Tuning a nanobody against a BON domain protein from Alienimonas

The surface this nanobody covered was built from helices, strands and the loops beside them. It offered small nonpolar side chains and a phenylalanine, with charged residues scattered around them. The target was a BON domain-containing protein from Alienimonas, and the binder was a single antibody domain of 123 residues.

Target sequence: MIANRYSLDGETSRPRQDAVRSAVNRLVRDRTGALLSDLRVDVAPEPTDEREFSVVLTGRCGTFYCKQLAGVAAMAAAPGGVVRNRIAVG

Starting nanobody: QVQLVETGGGLVQAGGSLRLSCAASGSLSRILFMGWFRQAPGKEREFVATILRSDGVTYYADSVKGRFTISRDNGKNMVYLQMHSLKPEDTAIYYCAAIRGLGIAKPSDVDYWGQGTQVTVSS

In silico complex, binder last:
Amino acid sequence: MIANRYSLDGETSRPRQDAVRSAVNRLVRDRTGALLSDLRVDVAPEPTDEREFSVVLTGRCGTFYCKQLAGVAAMAAAPGGVVRNRIAVG
Amino acid sequence: QVQLVETGGGLVQAGGSLRLSCAASGSLSRILFMGWFRQAPGKEREFVATILRSDGVTYYADSVKGRFTISRDNGKNMVYLQMHSLKPEDTAIYYCAAIRGLGIAKPSDVDYWGQGTQVTVSS
Repeated sequence: MIANRYSLDGETSRPRQDAVRSAVNRLVRDRTGALLSDLRVDVAPEPTDEREFSVVLTGRCGTFYCKQLAGVAAMAAAPGGVVRNRIAVG
Repeated sequence: QVQLVETGGGLVQAGGSLRLSCAASGSLSRILFMGWFRQAPGKEREFVATILRSDGVTYYADSVKGRFTISRDNGKNMVYLQMHSLKPEDTAIYYCAAIRGLGIAKPSDVDYWGQGTQVTVSS
């Protein structure tokens, strides 16, 4: 069990990136279930605009429907993030 | 455009409790975090607490941990700050904040502010 010991004095955005990543991971897995395997979620500030952030999905599923479902779930979990859906179909 | 309206402020004795509410309306589709900042007379606004809208993960300033609890109701677009064990140093105008990006601890991270509600804690 990890106690929430984050101090916000001088804090970077990494702990918030981890929280967003976890929320996306949970919702994508909830919506896709066993249809999606090897899911990885990466959250980072956009290189070209510090006020934006990206959410990158990788993994494997058998249908474009599953890939689309994962993307929609990611957008719902991380409002305003740029979703880059790199889940492989096949 | 986002509008934030705070309610629940008032006068309370030290050791007492208050619950602040923030009603959010407008274009909320890009709001990632909601939270509370406060400003004591003659000081800058300082971070109090935020909550991730999607998952409910919370962050607190060290000075309020264990005494304040932030929560949200996404169905009503409400955010709450339950304050217990209030101290005179908690006296401030409390502002609701809405944040689109990943930063949450500085006033400059905030995209939209409410009008503020006064909390006064007497000794």

The structures and binding effects described here were all computed, and none was observed in an experiment. Residues are numbered sequentially along each chain, without an antibody numbering scheme. Each mutant was made from, and compared with, the best design up to that point, called the parent. Mutations were always in the nanobody.

The first mutant combined Ser29Glu in CDR1 with Asp111Asn in CDR3. Ser29 had grazed the target's Pro79 and Gly80, while Asp111 had formed a salt bridge with the target's Arg51. Predicted affinity fell, and the model could not place the mutant reliably. Losing the charge that paired with Arg51 was a plausible cause, but the new glutamate could also have contributed.

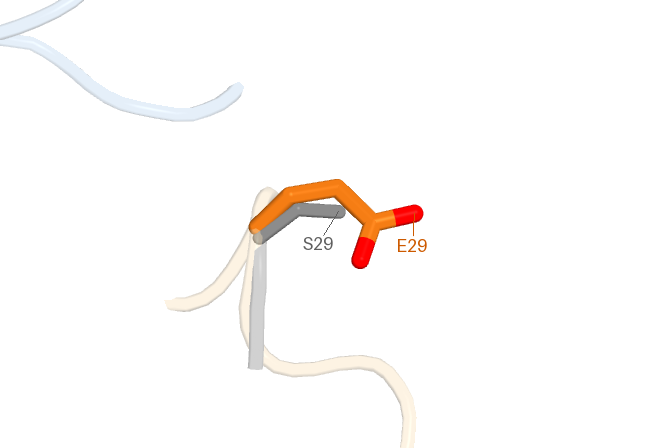
The site of Ser29Glu, with no target residue near enough to draw; close-ups show old side chains in gray, new ones in orange and target residues in blue. Here and below, any dashes link polar atoms that lie close in one sampled model; the description keeps to bonds found in a majority of the models.

Arg30Asn came together with Lys106Arg. Arg30, in CDR1, had rested against the target's Gly80, and Lys106, in CDR3, had no consistent partner. Predicted affinity fell sharply. No dependable complex emerged, so although shortening a residue that touched the target seemed the likelier problem, the two effects could not be separated.

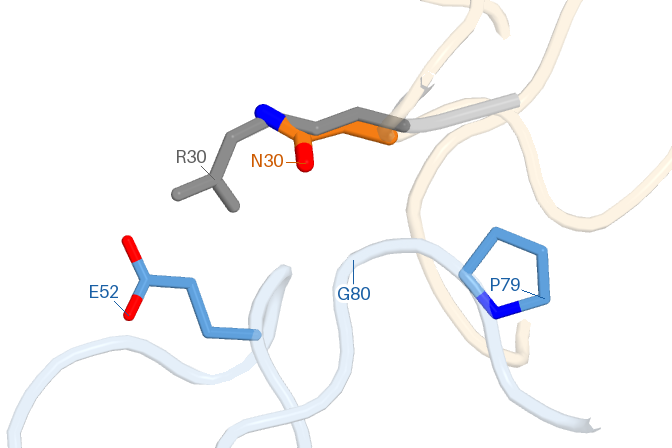
Arg30Asn with the target's Glu52, Pro79 and Gly80.

Arg100Pro and Ala105Ser both altered CDR3. Arg100 had sat near the target's Arg51, positive beside positive, and Ala105 had brushed the target's Leu8. Predicted affinity rose, and this mutant became the parent. Pro100 lay lightly against the target's Arg51, Phe53 and Pro79, and Ser105 settled onto Leu8. Elsewhere, the binder's Ser29 gained a backbone-to-backbone hydrogen bond with Gly80, and its Leu102 now packed against the target's Arg16. Relief of charge repulsion or a stiffer loop may have helped, though neither mutation was tested alone.

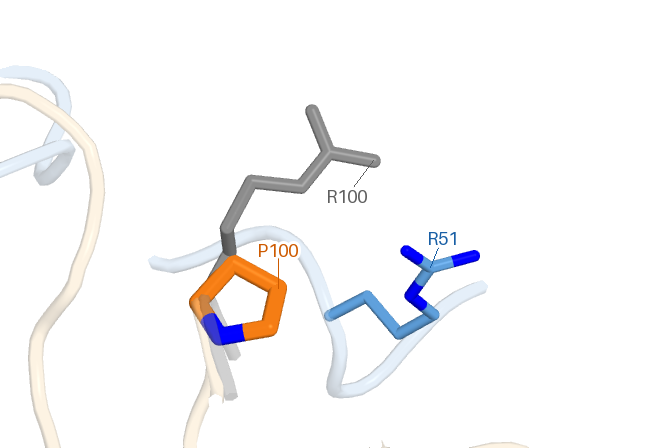
Arg100Pro beside the target's Arg51.

Ile104Pro replaced a CDR3 residue that had leaned on the target's Leu8 and Arg16. It brought a steep fall in predicted affinity and left the binding mode uncertain. Proline restricts the backbone and removes its amide hydrogen, so it may have distorted the loop that carried Leu102.

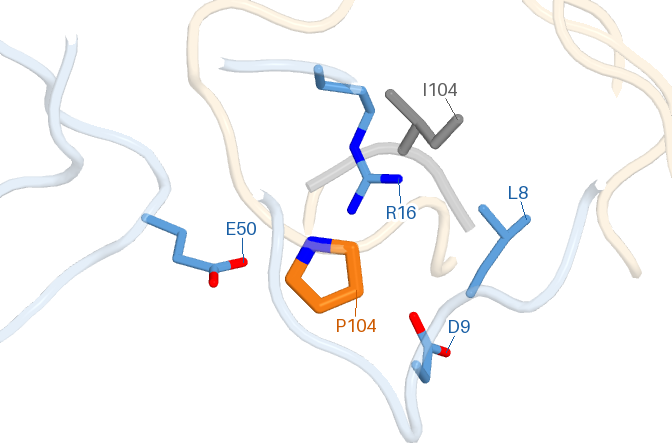
Ile104Pro, overlaid on the parent's pose, with the target's Leu8, Asp9, Arg16 and Glu50.

In CDR2, Leu52Arg was paired with Asp55Glu. Leu52 had covered Ala19 and Val20 on a target helix, while Asp55 had touched Ala23 and made a salt bridge with Arg26 farther along it. Predicted affinity dropped a long way, with no trustworthy structure to inspect. Glutamate preserved the negative charge, so suspicion fell mainly on putting arginine against a nonpolar patch.

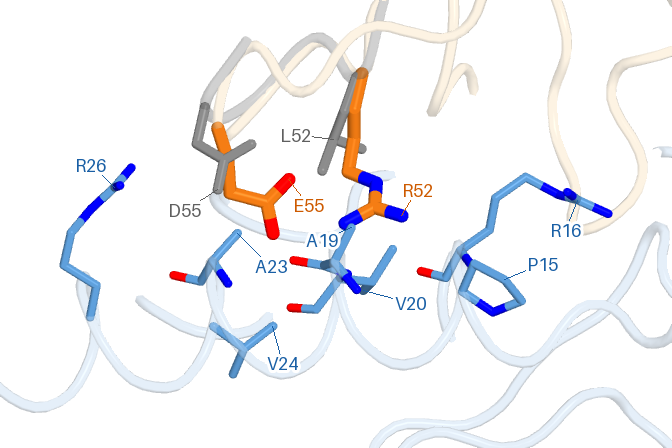
Leu52Arg and Asp55Glu, overlaid on the parent's pose, with target residues including Ala19, Val20, Ala23 and Arg26.

Another mutant joined Arg30Asn to the reversion Pro100Arg. In this parent, Arg30 had a salt bridge with the target's Glu52 as well as its contact with Gly80, and Pro100 skimmed Arg51, Phe53 and Pro79. Predicted affinity fell. Asn30 only grazed Pro79 and Gly80, while Arg100 kept the proline's light contacts. The binder's Ser108 gained a backbone hydrogen bond to Arg51, but Ser29 lost its bond to Gly80 and Leu102 its packing on Arg16. The missing salt bridge and the restored positive charge could each have played a part.

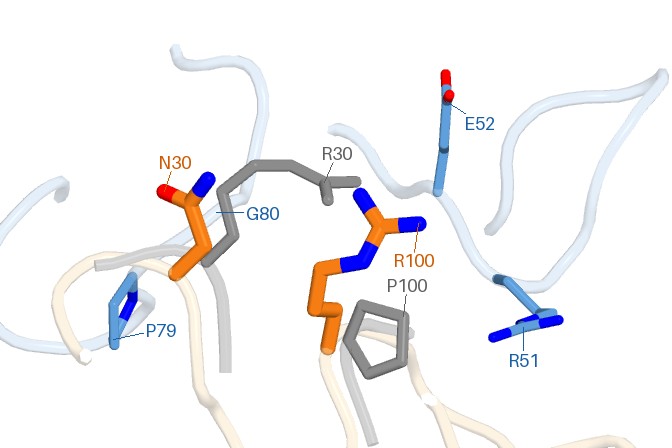
Arg30Asn and Pro100Arg with the target's Arg51, Glu52, Pro79 and Gly80.

Lys106Arg was then tried alone, at a residue that made only glancing contact with the target's Asp9. Predicted affinity was essentially unchanged, and the parent was kept. Arg106 reached a salt bridge with the target's Glu50, a reminder that an added ion pair need not bring a net gain. The result also pointed toward Arg30Asn in the earlier pairing, although that had a different parent.

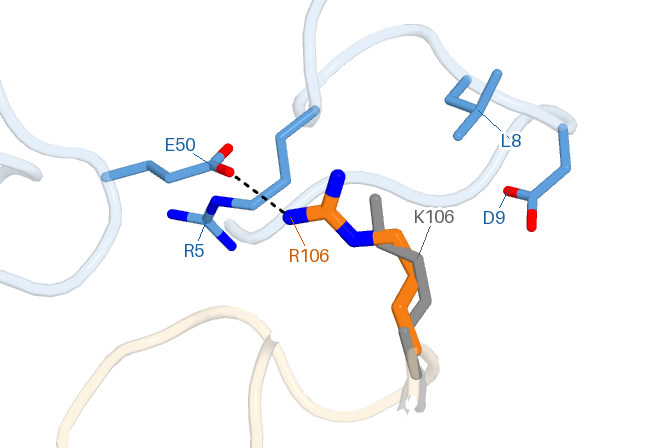
Lys106Arg with the target's Arg5, Leu8, Asp9 and Glu50.

Tyr59Glu in CDR2 accompanied Ile104Gln. Tyr59 had hydrogen-bonded to the backbone of the target's Pro15 and rested on Arg16, and Ile104 had contacted Leu8 and Arg16. Predicted affinity held about level, so neither mutation was adopted. Glu59 packed against Pro15, while Gln104 just reached the target's Ser13 and Arg16. The binder's Phe33 and Leu102 picked up Val20, and its Ile99 picked up Arg16. These gains may have offset the loss of the Ser29 and Arg30 contacts with Gly80 and of Leu102's backbone bond to Arg16.

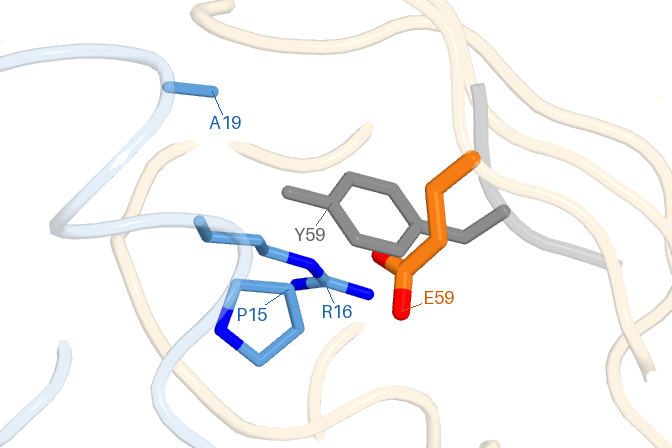
Tyr59Glu with the target's Pro15, Arg16 and Ala19.

Leu28Gln in CDR1 was combined with Ser54Thr in CDR2. Leu28 had brushed the target's Pro79, and Ser54 had sat against the target's Ala77, hydrogen-bonded to its backbone. Predicted affinity rose, and both mutations were carried forward. Gln28 remained peripheral, while Thr54 kept the serine's interactions and also packed against Pro79. Threonine adds a methyl group without giving up the hydroxyl, which made it the more evident explanation, though its effect was not isolated.

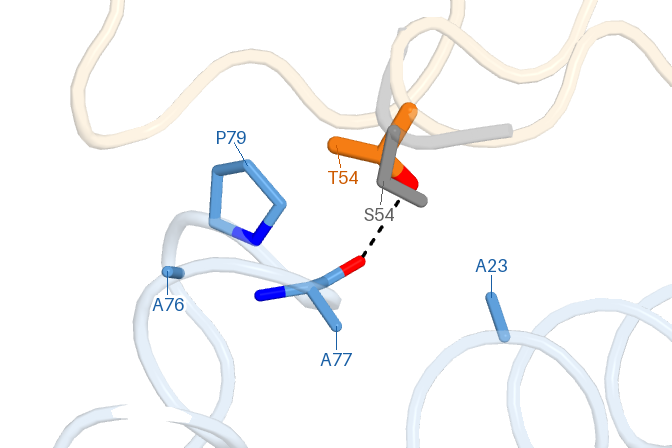
Ser54Thr with the target's Ala23, Ala76, Ala77 and Pro79.

Leu32Glu was tested with Asp55Glu. Leu32, in CDR1, had nestled among the target's Val20, Phe53 and Ala78, and Asp55 still contacted Ala23 and Arg26. The fall in predicted affinity was large, and no convincing pose was found. Burying a carboxylate among nonpolar groups is costly, so Leu32Glu was the stronger suspect.

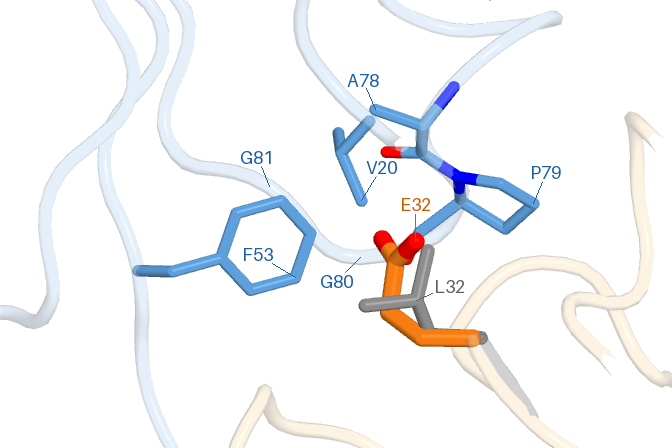
Leu32Glu, overlaid on the parent's pose, with target residues including Val20, Phe53 and Ala78.

Tyr59Phe removed only the hydroxyl from the tyrosine that bonded to the target's Pro15 backbone and lay on Arg16. Predicted affinity rose, giving a new parent. Phe59 made no hydrogen bond but packed against Pro15, Arg16 and Ala19. Together with the tolerance of glutamate in the earlier double mutant, this suggested that the bond was dispensable and that broader packing on the helix was worth more.

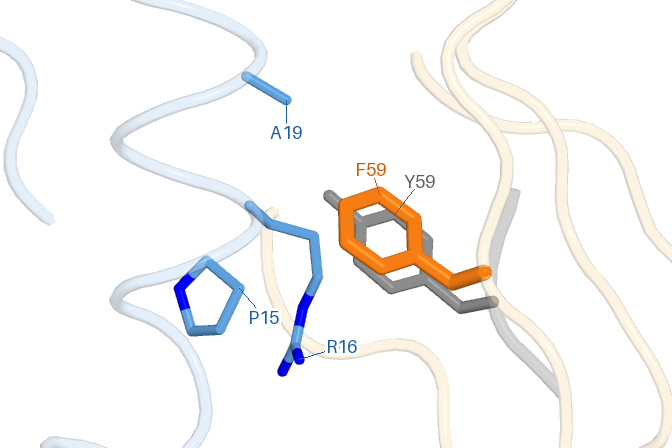
Tyr59Phe with the target's Pro15, Arg16 and Ala19.

Val110Asp changed a CDR3 residue that had only slight contact with the target's Arg51. Predicted affinity fell steeply, and the complex could no longer be modelled with confidence. So faint a contact did not explain this; the valine may have supported the loop's own shape.

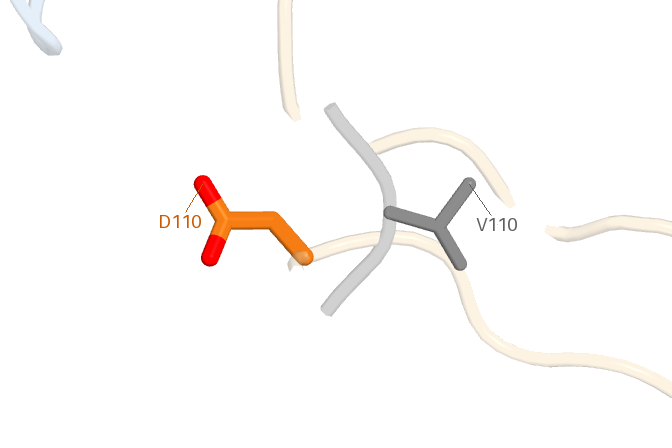
The site of Val110Asp, with no target residue near enough to draw.

Ile104Arg replaced the isoleucine resting on the target's Arg16. Again predicted affinity fell far below the parent's. The nanobody shifted, and Arg104 found no stable partner. The binder also lost the Ser29 bond to Gly80, the Arg30 salt bridge with Glu52 and the Leu102 backbone bond to Arg16. Since neutral glutamine had been tolerated here alongside Tyr59Glu, repulsion from Arg16 seemed a better explanation than polarity alone.

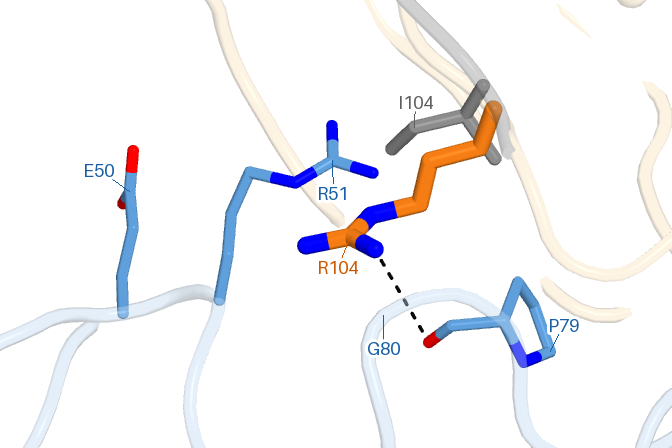
Ile104Arg, with the parent overlaid on the mutant's pose, and the target's Glu50, Arg51, Pro79 and Gly80.

Ser29Ile was paired with Leu102Gln. Ser29 had made its backbone bond with the target's Gly80. Leu102 had packed against the target's Arg16, Gln17, Pro45 and Phe53, with its own backbone bonded to Arg16. A large fall in predicted affinity followed, without a credible pose. A polar amide probably filled the leucine's site poorly, though a bulky isoleucine might also have disturbed CDR1.

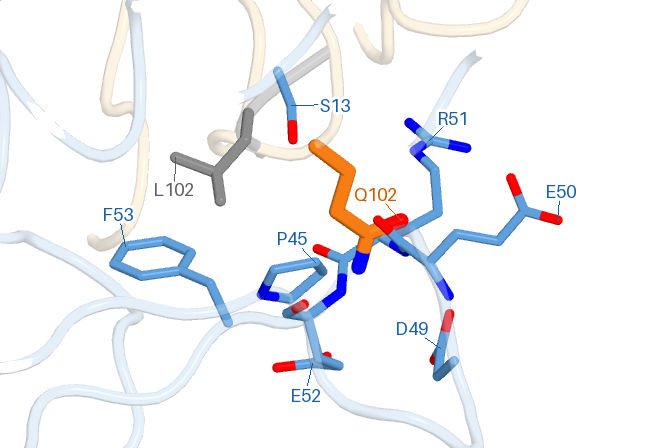
Leu102Gln, overlaid on the parent's pose, with target residues including Ser13, Pro45 and Phe53.

Thr54Glu and Asp55Glu altered neighbors in CDR2. Thr54 had bonded to the target's Ala77 backbone and touched Ala77 and Pro79, while Asp55 had met Ala23 and Arg26. Predicted affinity fell. Glu55 kept the salt bridge and packed against Ala23 and Arg26, but Glu54 retained only the packing on Ala77. The lost hydrogen bond and Pro79 contact were the likely cost. Because Glu55 could fit here, the leucine replacements looked more responsible for the earlier large falls involving Asp55Glu.

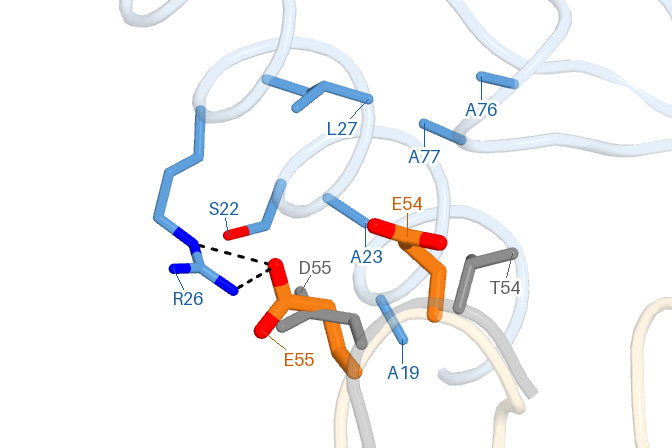
Thr54Glu and Asp55Glu with target residues including Ala23, Arg26 and Ala77.

Pro100Leu and Gly101Asp changed adjacent CDR3 residues, each lightly touching the target's Arg51 and Phe53. Predicted affinity fell heavily, and the nanobody's placement became uncertain. Those light contacts explained little, but proline and glycine have unusual backbone preferences, and replacing both may have reshaped the loop just before Leu102.

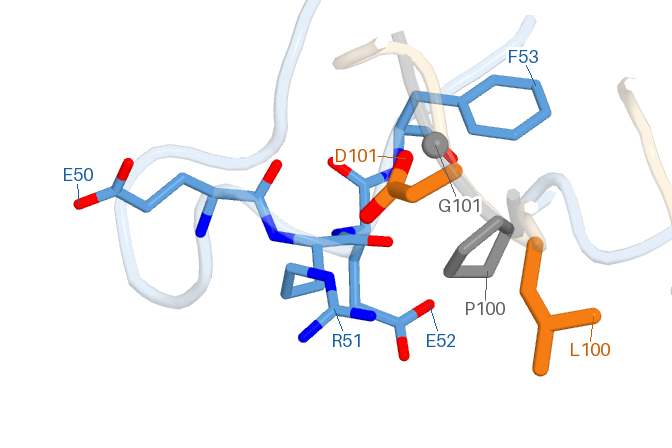
Pro100Leu and Gly101Asp, overlaid on the parent's pose, with the target's Glu50, Arg51, Glu52 and Phe53.

Leu52Arg was also tried with Thr54Ile. Leu52 had lain over the target's Ala19 and Val20, and Thr54 against Ala77 and Pro79. Predicted affinity fell greatly, with no reliable complex. Arginine again put a charge at a nonpolar site, and isoleucine lacked a hydroxyl for the Ala77 backbone, so either could have been responsible.

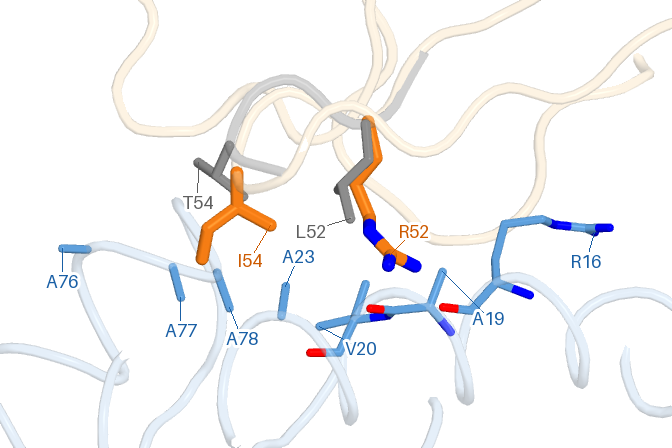
Leu52Arg and Thr54Ile, overlaid on the parent's pose, with target residues including Ala19, Val20 and Ala77.

The best design was therefore the Tyr59Phe mutant, which also carried Leu28Gln, Ser54Thr, Arg100Pro and Ala105Ser. Its predicted affinity was far above that of the starting nanobody, although the modelled interface was only moderately confident.

Final nanobody: QVQLVETGGGLVQAGGSLRLSCAASGSQSRILFMGWFRQAPGKEREFVATILRTDGVTFYADSVKGRFTISRDNGKNMVYLQMHSLKPEDTAIYYCAAIPGLGISKPSDVDYWGQGTQVTVSS

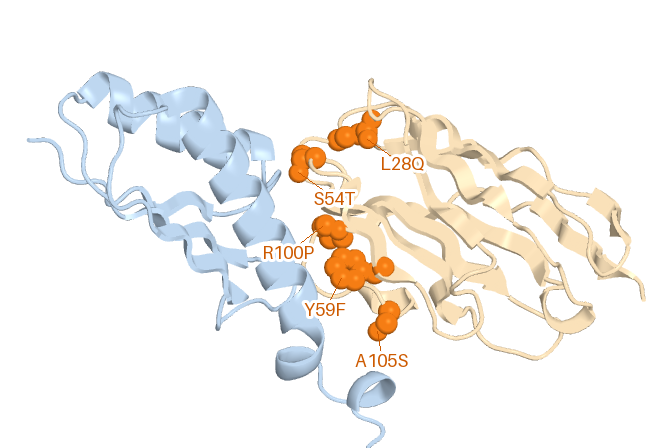
The final complex, with the target in pale blue, the binder in pale orange and side chains that differ from the start as orange spheres.

Overall, the predictions favored nonpolar side chains at the center of this interface: the binder's Leu32 against the target's Val20, Phe53 and Ala78, Leu52 against Ala19 and Val20, and Leu102 against Arg16, Gln17, Pro45 and Phe53. The evidence for these leucines came from double mutants. The clearest single gain was phenylalanine at binder position 59, lying along Pro15, Arg16 and Ala19. Position 54 appeared to suit a small hydroxyl side chain, preferably threonine, bonded to the Ala77 backbone.

Around that center, the favored design matched the binder's Arg30, Asp55 and Asp111 to the target's Glu52, Arg26 and Arg51, respectively, and kept Ser29 bonded to Gly80. In CDR3, it retained Pro100, Gly101, Ile104 and Val110. The predictions argued against charged or polar replacements for the leucines, proline or arginine at position 104, aspartate at 110 and, less certainly, a positive charge at 100 beside the target's Arg51.